An antibody Fv against a phage integrase SAM-like domain-containing protein

The target is a phage integrase SAM-like domain-containing protein from Pseudozobellia thermophila, and the sequence used may be just one domain of it.

Target sequence: MHLSGNTLTDIVETKDHYVLLQRLGRNRSDIHQFMAKLSSYMGEPRTHGQFKRFNRLRQMAKDLVVSNEEIGSTVRHGHNEFYISGLYQKHLARFKSFAHEVSDYLGELKEG

The site has a helical stretch bearing Ser67, Glu70 and Thr74, a loop from His77 to Asn80, and a helical face presenting Phe82, Tyr83, Gly86, Leu87, Lys90, His91 and Arg94. All structures and outcomes here are computed, and none is an assay result.

Starting Fv: VH: EVQLQQSGAELVRPGALVKLSCKASGFTSNRFPIHWVKQRPEQGLELIGWIVLYFEWTIYDPKFQDKASITADTSSNTAYLQLSSLTSEDTAVYYCAREESGALAYWGQGTTLTVSS VL: DIKMTQSPSSMSASLGESVTITCKASRDISNYLSWYQQKPWKSPKTLIYYATNLADGVPSRFSGSGSGQDYSLTISSLESDDTATYYCLQSKSKLGTFGSGTKLELK

Modelled complex:
């Protein structure tokens, strides 16, 4: 699609924000999917140690939701691209660790 | 009520090491940069670097890379600025400031460091 | 690496006058610019963020303008309370850069 002579700056800035907000939306959905798995029948802890681990994972999920929302806010409120990108990459690393730990927890419950 | 509370004035000898602190309280998030800012007597403002407490993520101005070390204690929401091999050039007021909306929105009261023989 | 050229370095003006302070960046900073007021022995105070937005509690006689590389702070109807040093800060890059400051004195 061709538009007016409006600048590449507008397109690049709008595209960068749009892409990041789309990625945040998908990540939020993924966080909720893992939370749902954790809260399912298959995720119910049976021992004191499993209960502690379950509660820790629930808290990690809550922190990830807050982090996701804060990054979205920084996109809208004048923070530079280096900072926003760094926040997002660090957030993804924490999400991957969370997802891995949920999978390990659920796998251990199946073995018992 | 949000606040950045800095440690008290320091009088030190050349060659010494000093560690200044900046405690953030009342903020709902520790994921925003806290900057350290230097101001020599009758001089302008210089950024030393910043830290995001939650990630212990630091950025330094190359000018200060061998002079300054920025660290955090996340359990107490405190940022630290350590200055080494002190000289008279390090005599200054040091501020911490929290960035929001692309600006340094909240400032500590400043810590006066005097390096005197 | 972005250099900020702030001018003038100092100025005198009378009560009720308008003054303009300028900052020029060495490259486009896309309105990632803020203005600060510092009175003697006090911490800086935010006046303007994102080039044109007035910070909460700042009188409307302060205004910011500009785009690209060229930015200005205008103080209209000067009051005695406006005696201070003023700084700009670019926040486009991973670590910002302050202008050298403008000391404003009332005659």

Binder residues are marked VH or VL and numbered sequentially along each chain, rather than by an antibody scheme; unmarked residues are the target's. At the start, VH covers the helices, VL and CDR-H3 meet the loop, and both chains touch Phe82. Each mutant is made from and compared with the incumbent, the best design so far.

VH R31F/S101N is predicted to improve binding and becomes the incumbent. In CDR-H1, VH Arg31 forms a salt bridge with Glu70; phenylalanine gives this up, lying against Ser67 and Glu70 and keeping the backbone hydrogen bond to Tyr83. In CDR-H3, VH Asn101 only grazes Leu8, His77 and His79, where serine has a backbone hydrogen bond to His79. VH Phe55 also gains contact with His91. The salt bridge appears dispensable, but neither substitution can be credited alone.

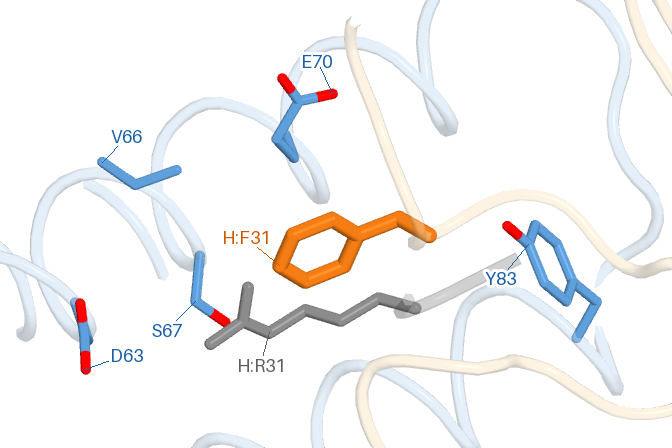
VH R31F near Ser67, Glu70 and Tyr83, with the old side chain gray, the new one orange and target residues blue. Only one of the repeated predictions is pictured each time, with dashes for its possible hydrogen bonds; the discussion ignores those that don't recur across predictions.

VH I59V leaves predicted binding about the same, and the incumbent stays. Both isoleucine and valine at this CDR-H2 position rest against Phe82, so the extra carbon of isoleucine seems to add little.

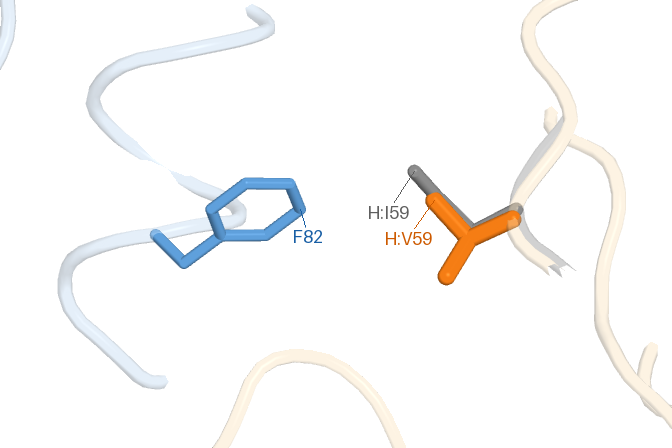
VH I59V beside Phe82.

VH S29T/F31R is strongly disfavored by the calculation. The incumbent's VH Ser29 hydrogen-bonds to Glu70, which VH Phe31 also touches, but the mutant cannot be placed reliably. Since the starting design accommodates arginine, suspicion falls on threonine's added methyl group, though the pair does not isolate it.

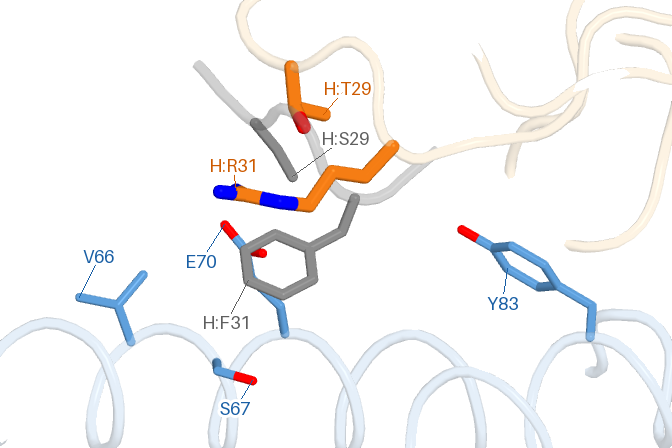
VH S29T/F31R near Ser67, Glu70 and Tyr83.

With VH F55D, predicted binding is far weaker. VH Phe55, in CDR-H2, lies across Leu87, Lys90, His91 and Arg94, whereas the aspartate mutant has no dependable pose. An acid might seem suited to these basic neighbors, but lysine and arginine also have long hydrocarbon stems, and covering those and Leu87 probably matters more than pairing charges.

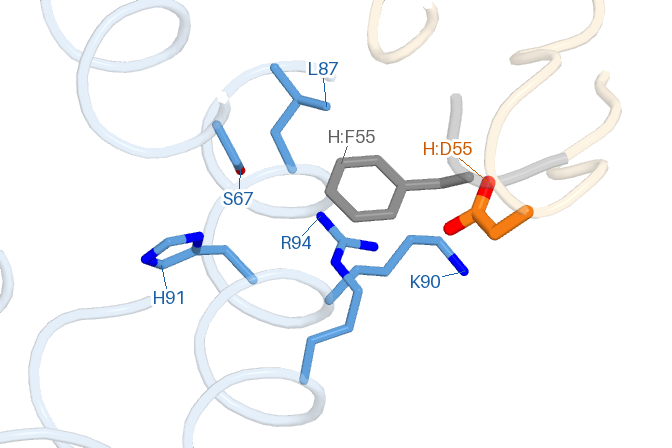
VH F55D among Leu87, Lys90, His91 and Arg94.

VL K94V makes the Fv much less likely to bind, by the model. VL Lys94, in CDR-L3, lies against Phe82; with valine, the binding arrangement becomes uncertain. A short, branched side chain may be unable to replace lysine's flexible reach along the ring.

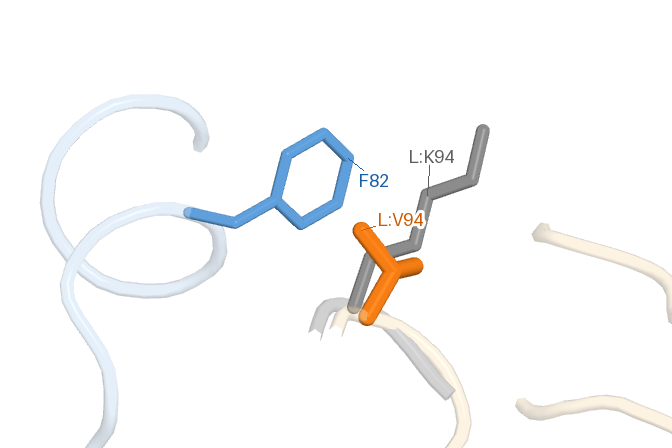
VL K94V beside Phe82, with the mutant laid onto the earlier design's pose.

VH F31H with VL Y50F makes little predicted difference and is not kept. VH His31 retains the phenylalanine's contacts and adds a hydrogen bond to Ser67. In CDR-L2, VL Tyr50 touches Leu8 and Ile11, while its replacement sits against Gly78. The extra hydrogen bond brings no net gain, although the two substitutions could offset each other.

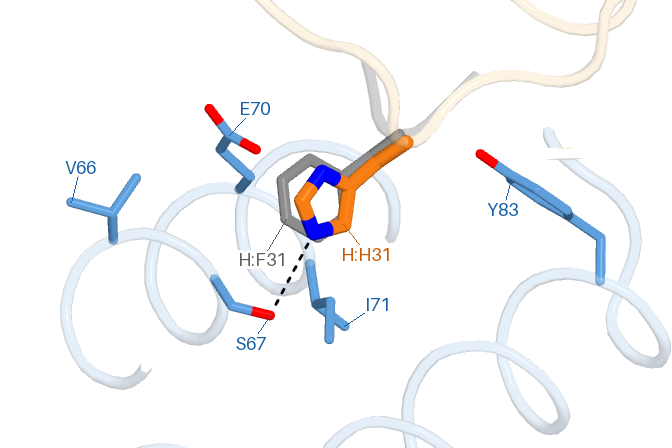
VH F31H near Ser67, Glu70 and Tyr83.

VH F31Y/N101T is predicted to impair binding. VH Tyr31 makes the same contacts as phenylalanine, VH Thr101 forms a backbone hydrogen bond to His79 in place of asparagine's light touch, and VH Tyr54 gains a hydrogen bond to Arg94. These contacts do not explain the decline, and either substitution could be responsible.

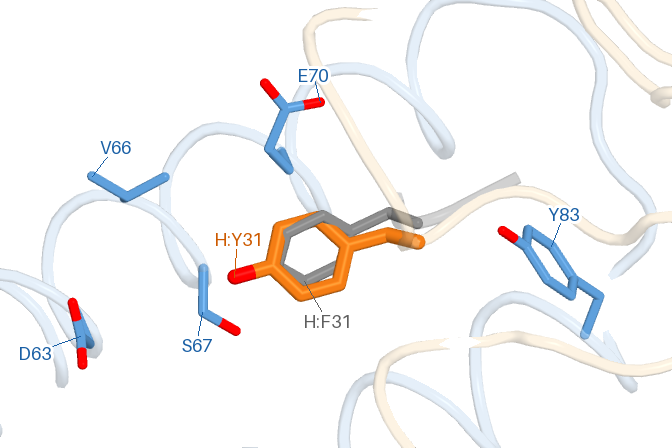
VH F31Y near Ser67, Glu70 and Tyr83.

The calculation disfavors VH F55H. Histidine still meets Lys90 and Arg94, and hydrogen-bonds to the latter, but it loses phenylalanine's contacts with Leu87 and His91, and the pose shifts. Together with the aspartate result, this suggests that the patch prefers a broad, nonpolar ring.

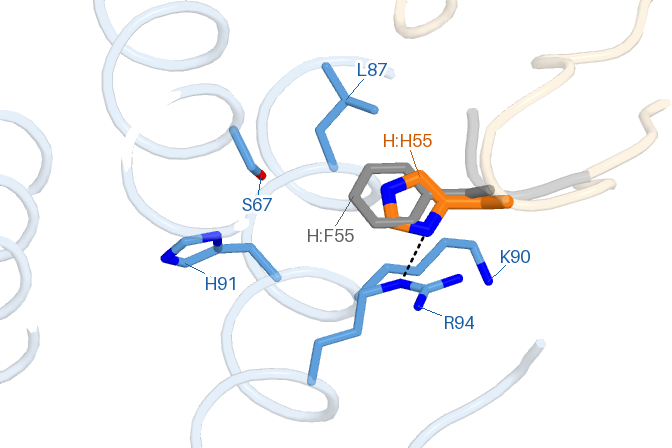
VH F55H among Leu87, Lys90, His91 and Arg94.

Predicted binding is stronger with VH F32L, which becomes the incumbent. VH Phe32, in CDR-H1, sits against His79, whereas leucine only brushes Thr74, His79 and Tyr83. Across the interface, VL Tyr50 gains a hydrogen bond to Glu13. Less bulk here may let neighboring loops settle better, though the leucine's own contacts offer no clear reason for the gain.

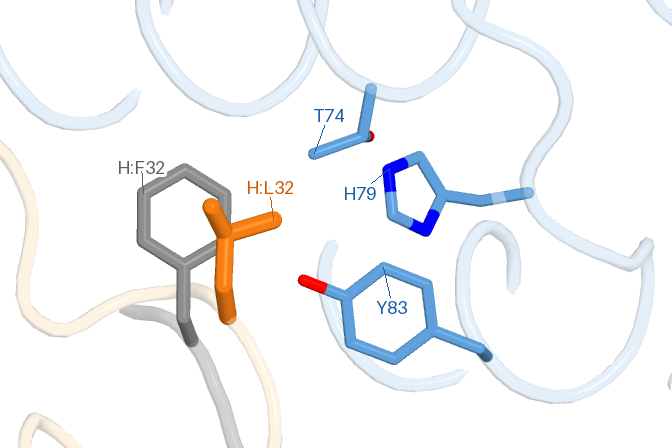
VH F32L among Thr74, His79 and Tyr83.

VH G102A with VL S30G has no clear effect on predicted binding and is set aside. In CDR-H3, glycine skims His77, Gly78 and His79, and alanine just the latter two. In CDR-L1, removing the serine ends a faint contact with Glu13. VL Tyr32 gains a hydrogen bond to the Gly78 backbone while VL Tyr50 loses its bond to Glu13, possibly an even trade.

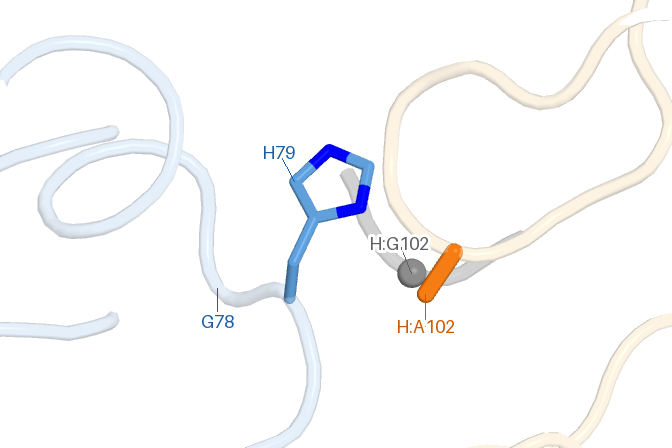
VH G102A beside Gly78 and His79.

VH F31L is neither favored nor disfavored by the calculation, so phenylalanine stays. Leucine likewise rests on Ser67 and Glu70 and keeps the backbone hydrogen bond to Tyr83, while VL Tyr50 exchanges its Glu13 bond for contact with Val12. An aromatic ring seems unnecessary at VH position 31.

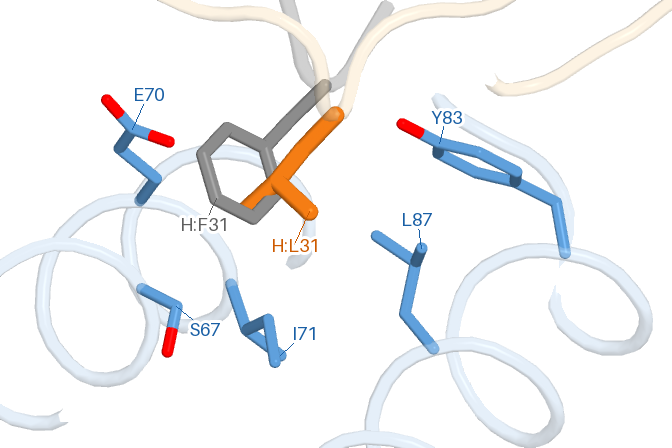
VH F31L near Ser67, Glu70 and Tyr83.

Predicted binding is about level with VH L32I, and leucine is retained. Isoleucine presses more firmly on His79, but VH Asn101 loses the backbone hydrogen bond it makes to His79 in the incumbent, and VL Tyr32 loses contact with Gly78 and His79. Closer packing at one position may come at its neighbors' expense.

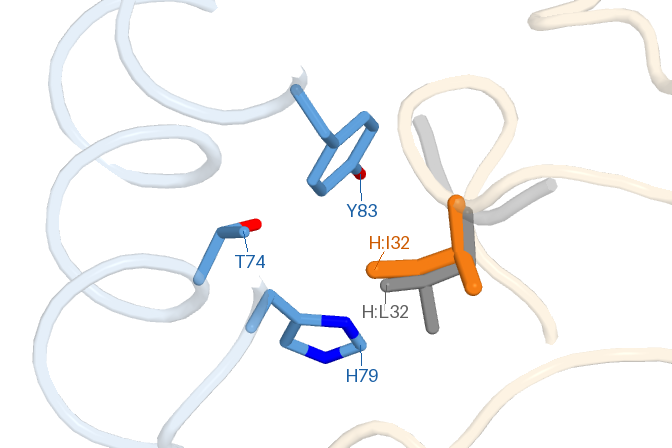
VH L32I among Thr74, His79 and Tyr83.

VH W57F with VL K94Y is predicted to impair binding severely. VH Trp57, in CDR-H2, spans Phe82, Tyr83, Gly86, Leu87 and Lys90, and VL Lys94 also touches Phe82; the mutant yields no trustworthy pose. Tryptophan's wide ring plausibly suits the flat surface left by Gly86, but this pair cannot show which substitution does the damage.

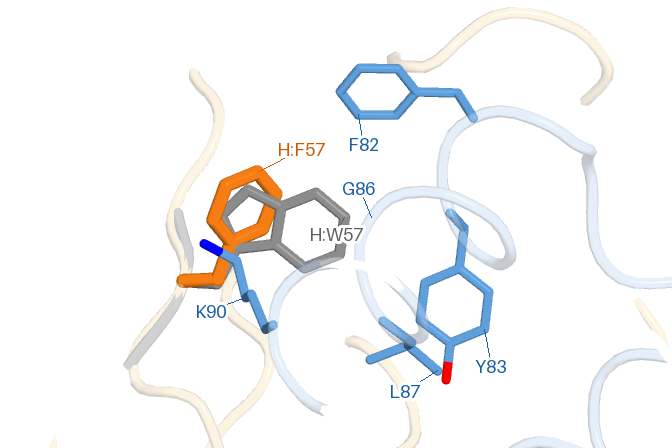
VH W57F over Phe82, Tyr83, Gly86, Leu87 and Lys90, with the mutant laid onto the earlier design's pose.

By the model, the VL K92F mutant is far less likely to bind. VL Lys92, in CDR-L3, hardly reaches Asn80, yet phenylalanine leaves the pose unresolved. So slight a contact does not explain the loss. One possibility is that the ring disturbs the flanking VL Ser91 and VL Ser93, which make backbone hydrogen bonds to Asn80 in the starting design.

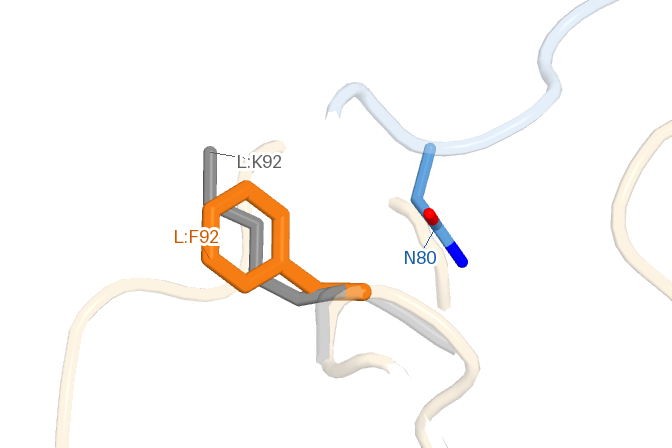
VL K92F beside Asn80, with the mutant laid onto the earlier design's pose.

VL S30G on its own leaves predicted binding essentially unchanged and is not adopted. Serine's faint contact with Glu13 disappears, as do the VL Tyr50 hydrogen bond to Glu13 and the VL Tyr49 contact with Leu3. These peripheral contacts near the target's N-terminus appear to count for little.

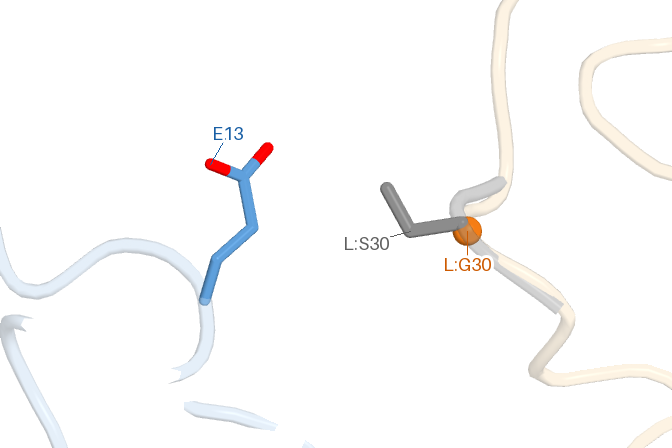
VL S30G near Glu13.

VL Y49N is favored by the calculation and becomes the incumbent. This framework tyrosine, just before CDR-L2, touches Leu3, whereas asparagine has no lasting contact with the target. No new interaction accounts for the gain; removing a bulky ring from the rim may ease the fit elsewhere.

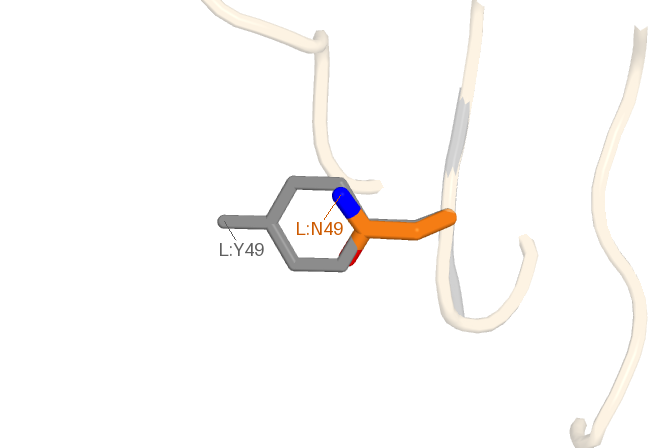
VL Y49N, with the old binder laid onto the new pose and no target residue close enough to be drawn.

Predicted binding is much weaker with VL K94Y. Lysine touches Phe82 alone, while tyrosine reaches Phe82, Tyr83 and Gly86 in a different pose. The ring may compete for the surface VH Trp57 occupies, so wider contact need not mean a better fit. This substitution could account for the earlier result with VH W57F, leaving that one's own effect unknown.

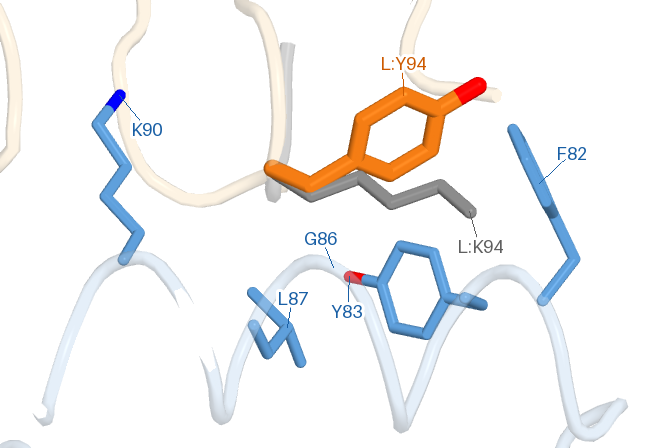
VL K94Y near Phe82, Tyr83 and Gly86, with the old binder laid onto the new pose.

VH S29N is predicted to weaken binding. Asparagine keeps serine's hydrogen bond to Glu70 and adds packing against it, while VH Leu32 settles onto Tyr83. The contacts give no evident reason for the loss, but as with the threonine-containing mutant, something larger than serine may fit poorly here.

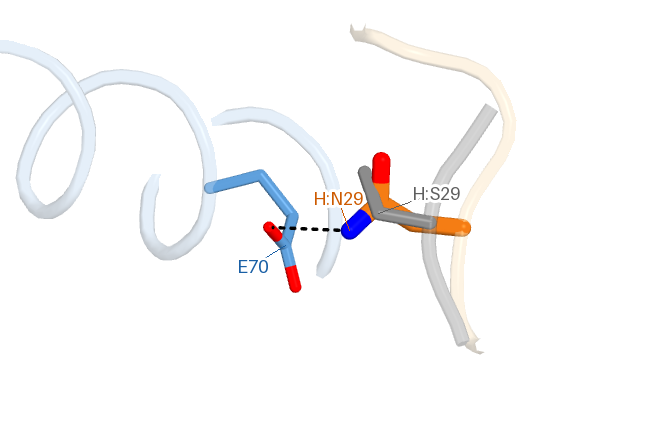
VH S29N beside Glu70.

The best design overall carries VH R31F/F32L/S101N and VL Y49N. Its predicted binding is far stronger than the starting design's, and its interface is modelled with confidence.

Final Fv: VH: EVQLQQSGAELVRPGALVKLSCKASGFTSNFLPIHWVKQRPEQGLELIGWIVLYFEWTIYDPKFQDKASITADTSSNTAYLQLSSLTSEDTAVYYCAREENGALAYWGQGTTLTVSS VL: DIKMTQSPSSMSASLGESVTITCKASRDISNYLSWYQQKPWKSPKTLINYATNLADGVPSRFSGSGSGQDYSLTISSLESDDTATYYCLQSKSKLGTFGSGTKLELK

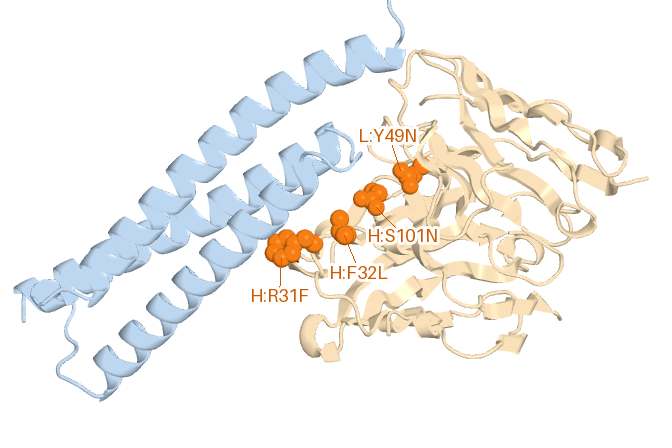
The whole final complex, with the target pale blue, the binder pale orange and side chains that differ from the start as orange spheres.

The predictions favor a binder that covers the target's Phe82 to Arg94 face with large aromatic side chains. VH Phe55 lies over Leu87, Lys90, His91 and Arg94, VH Trp57 spans Phe82 to Lys90, and VH Tyr54 meets Arg94. Phe82 is further enclosed by VH Trp50, an isoleucine or valine at VH 59, and VL Lys94, whose slender side chain is preferred to valine or tyrosine.

At Glu70, they favor a small hydrogen-bonding serine at VH 29 and accept phenylalanine or leucine at VH 31, with no salt bridge required. Near His79, a medium aliphatic side chain at VH 32 is preferred to phenylalanine. In the final model, the target's loop is held by hydrogen bonds from VH Glu99 and VH Asn101 to His79 and from VL Ser91 and VL Ser93 to Asn80, with VL Tyr32 alongside. At the rim, asparagine is preferred to tyrosine at VL 49.

The predictions argue against acidic or polar replacements at VH 55, larger residues at VH 29, and aromatic rings at VL 92 or VL 94. They give little reason to pursue contacts near the target's N-terminus, or to trade nonpolar coverage of the helical face for an extra hydrogen bond.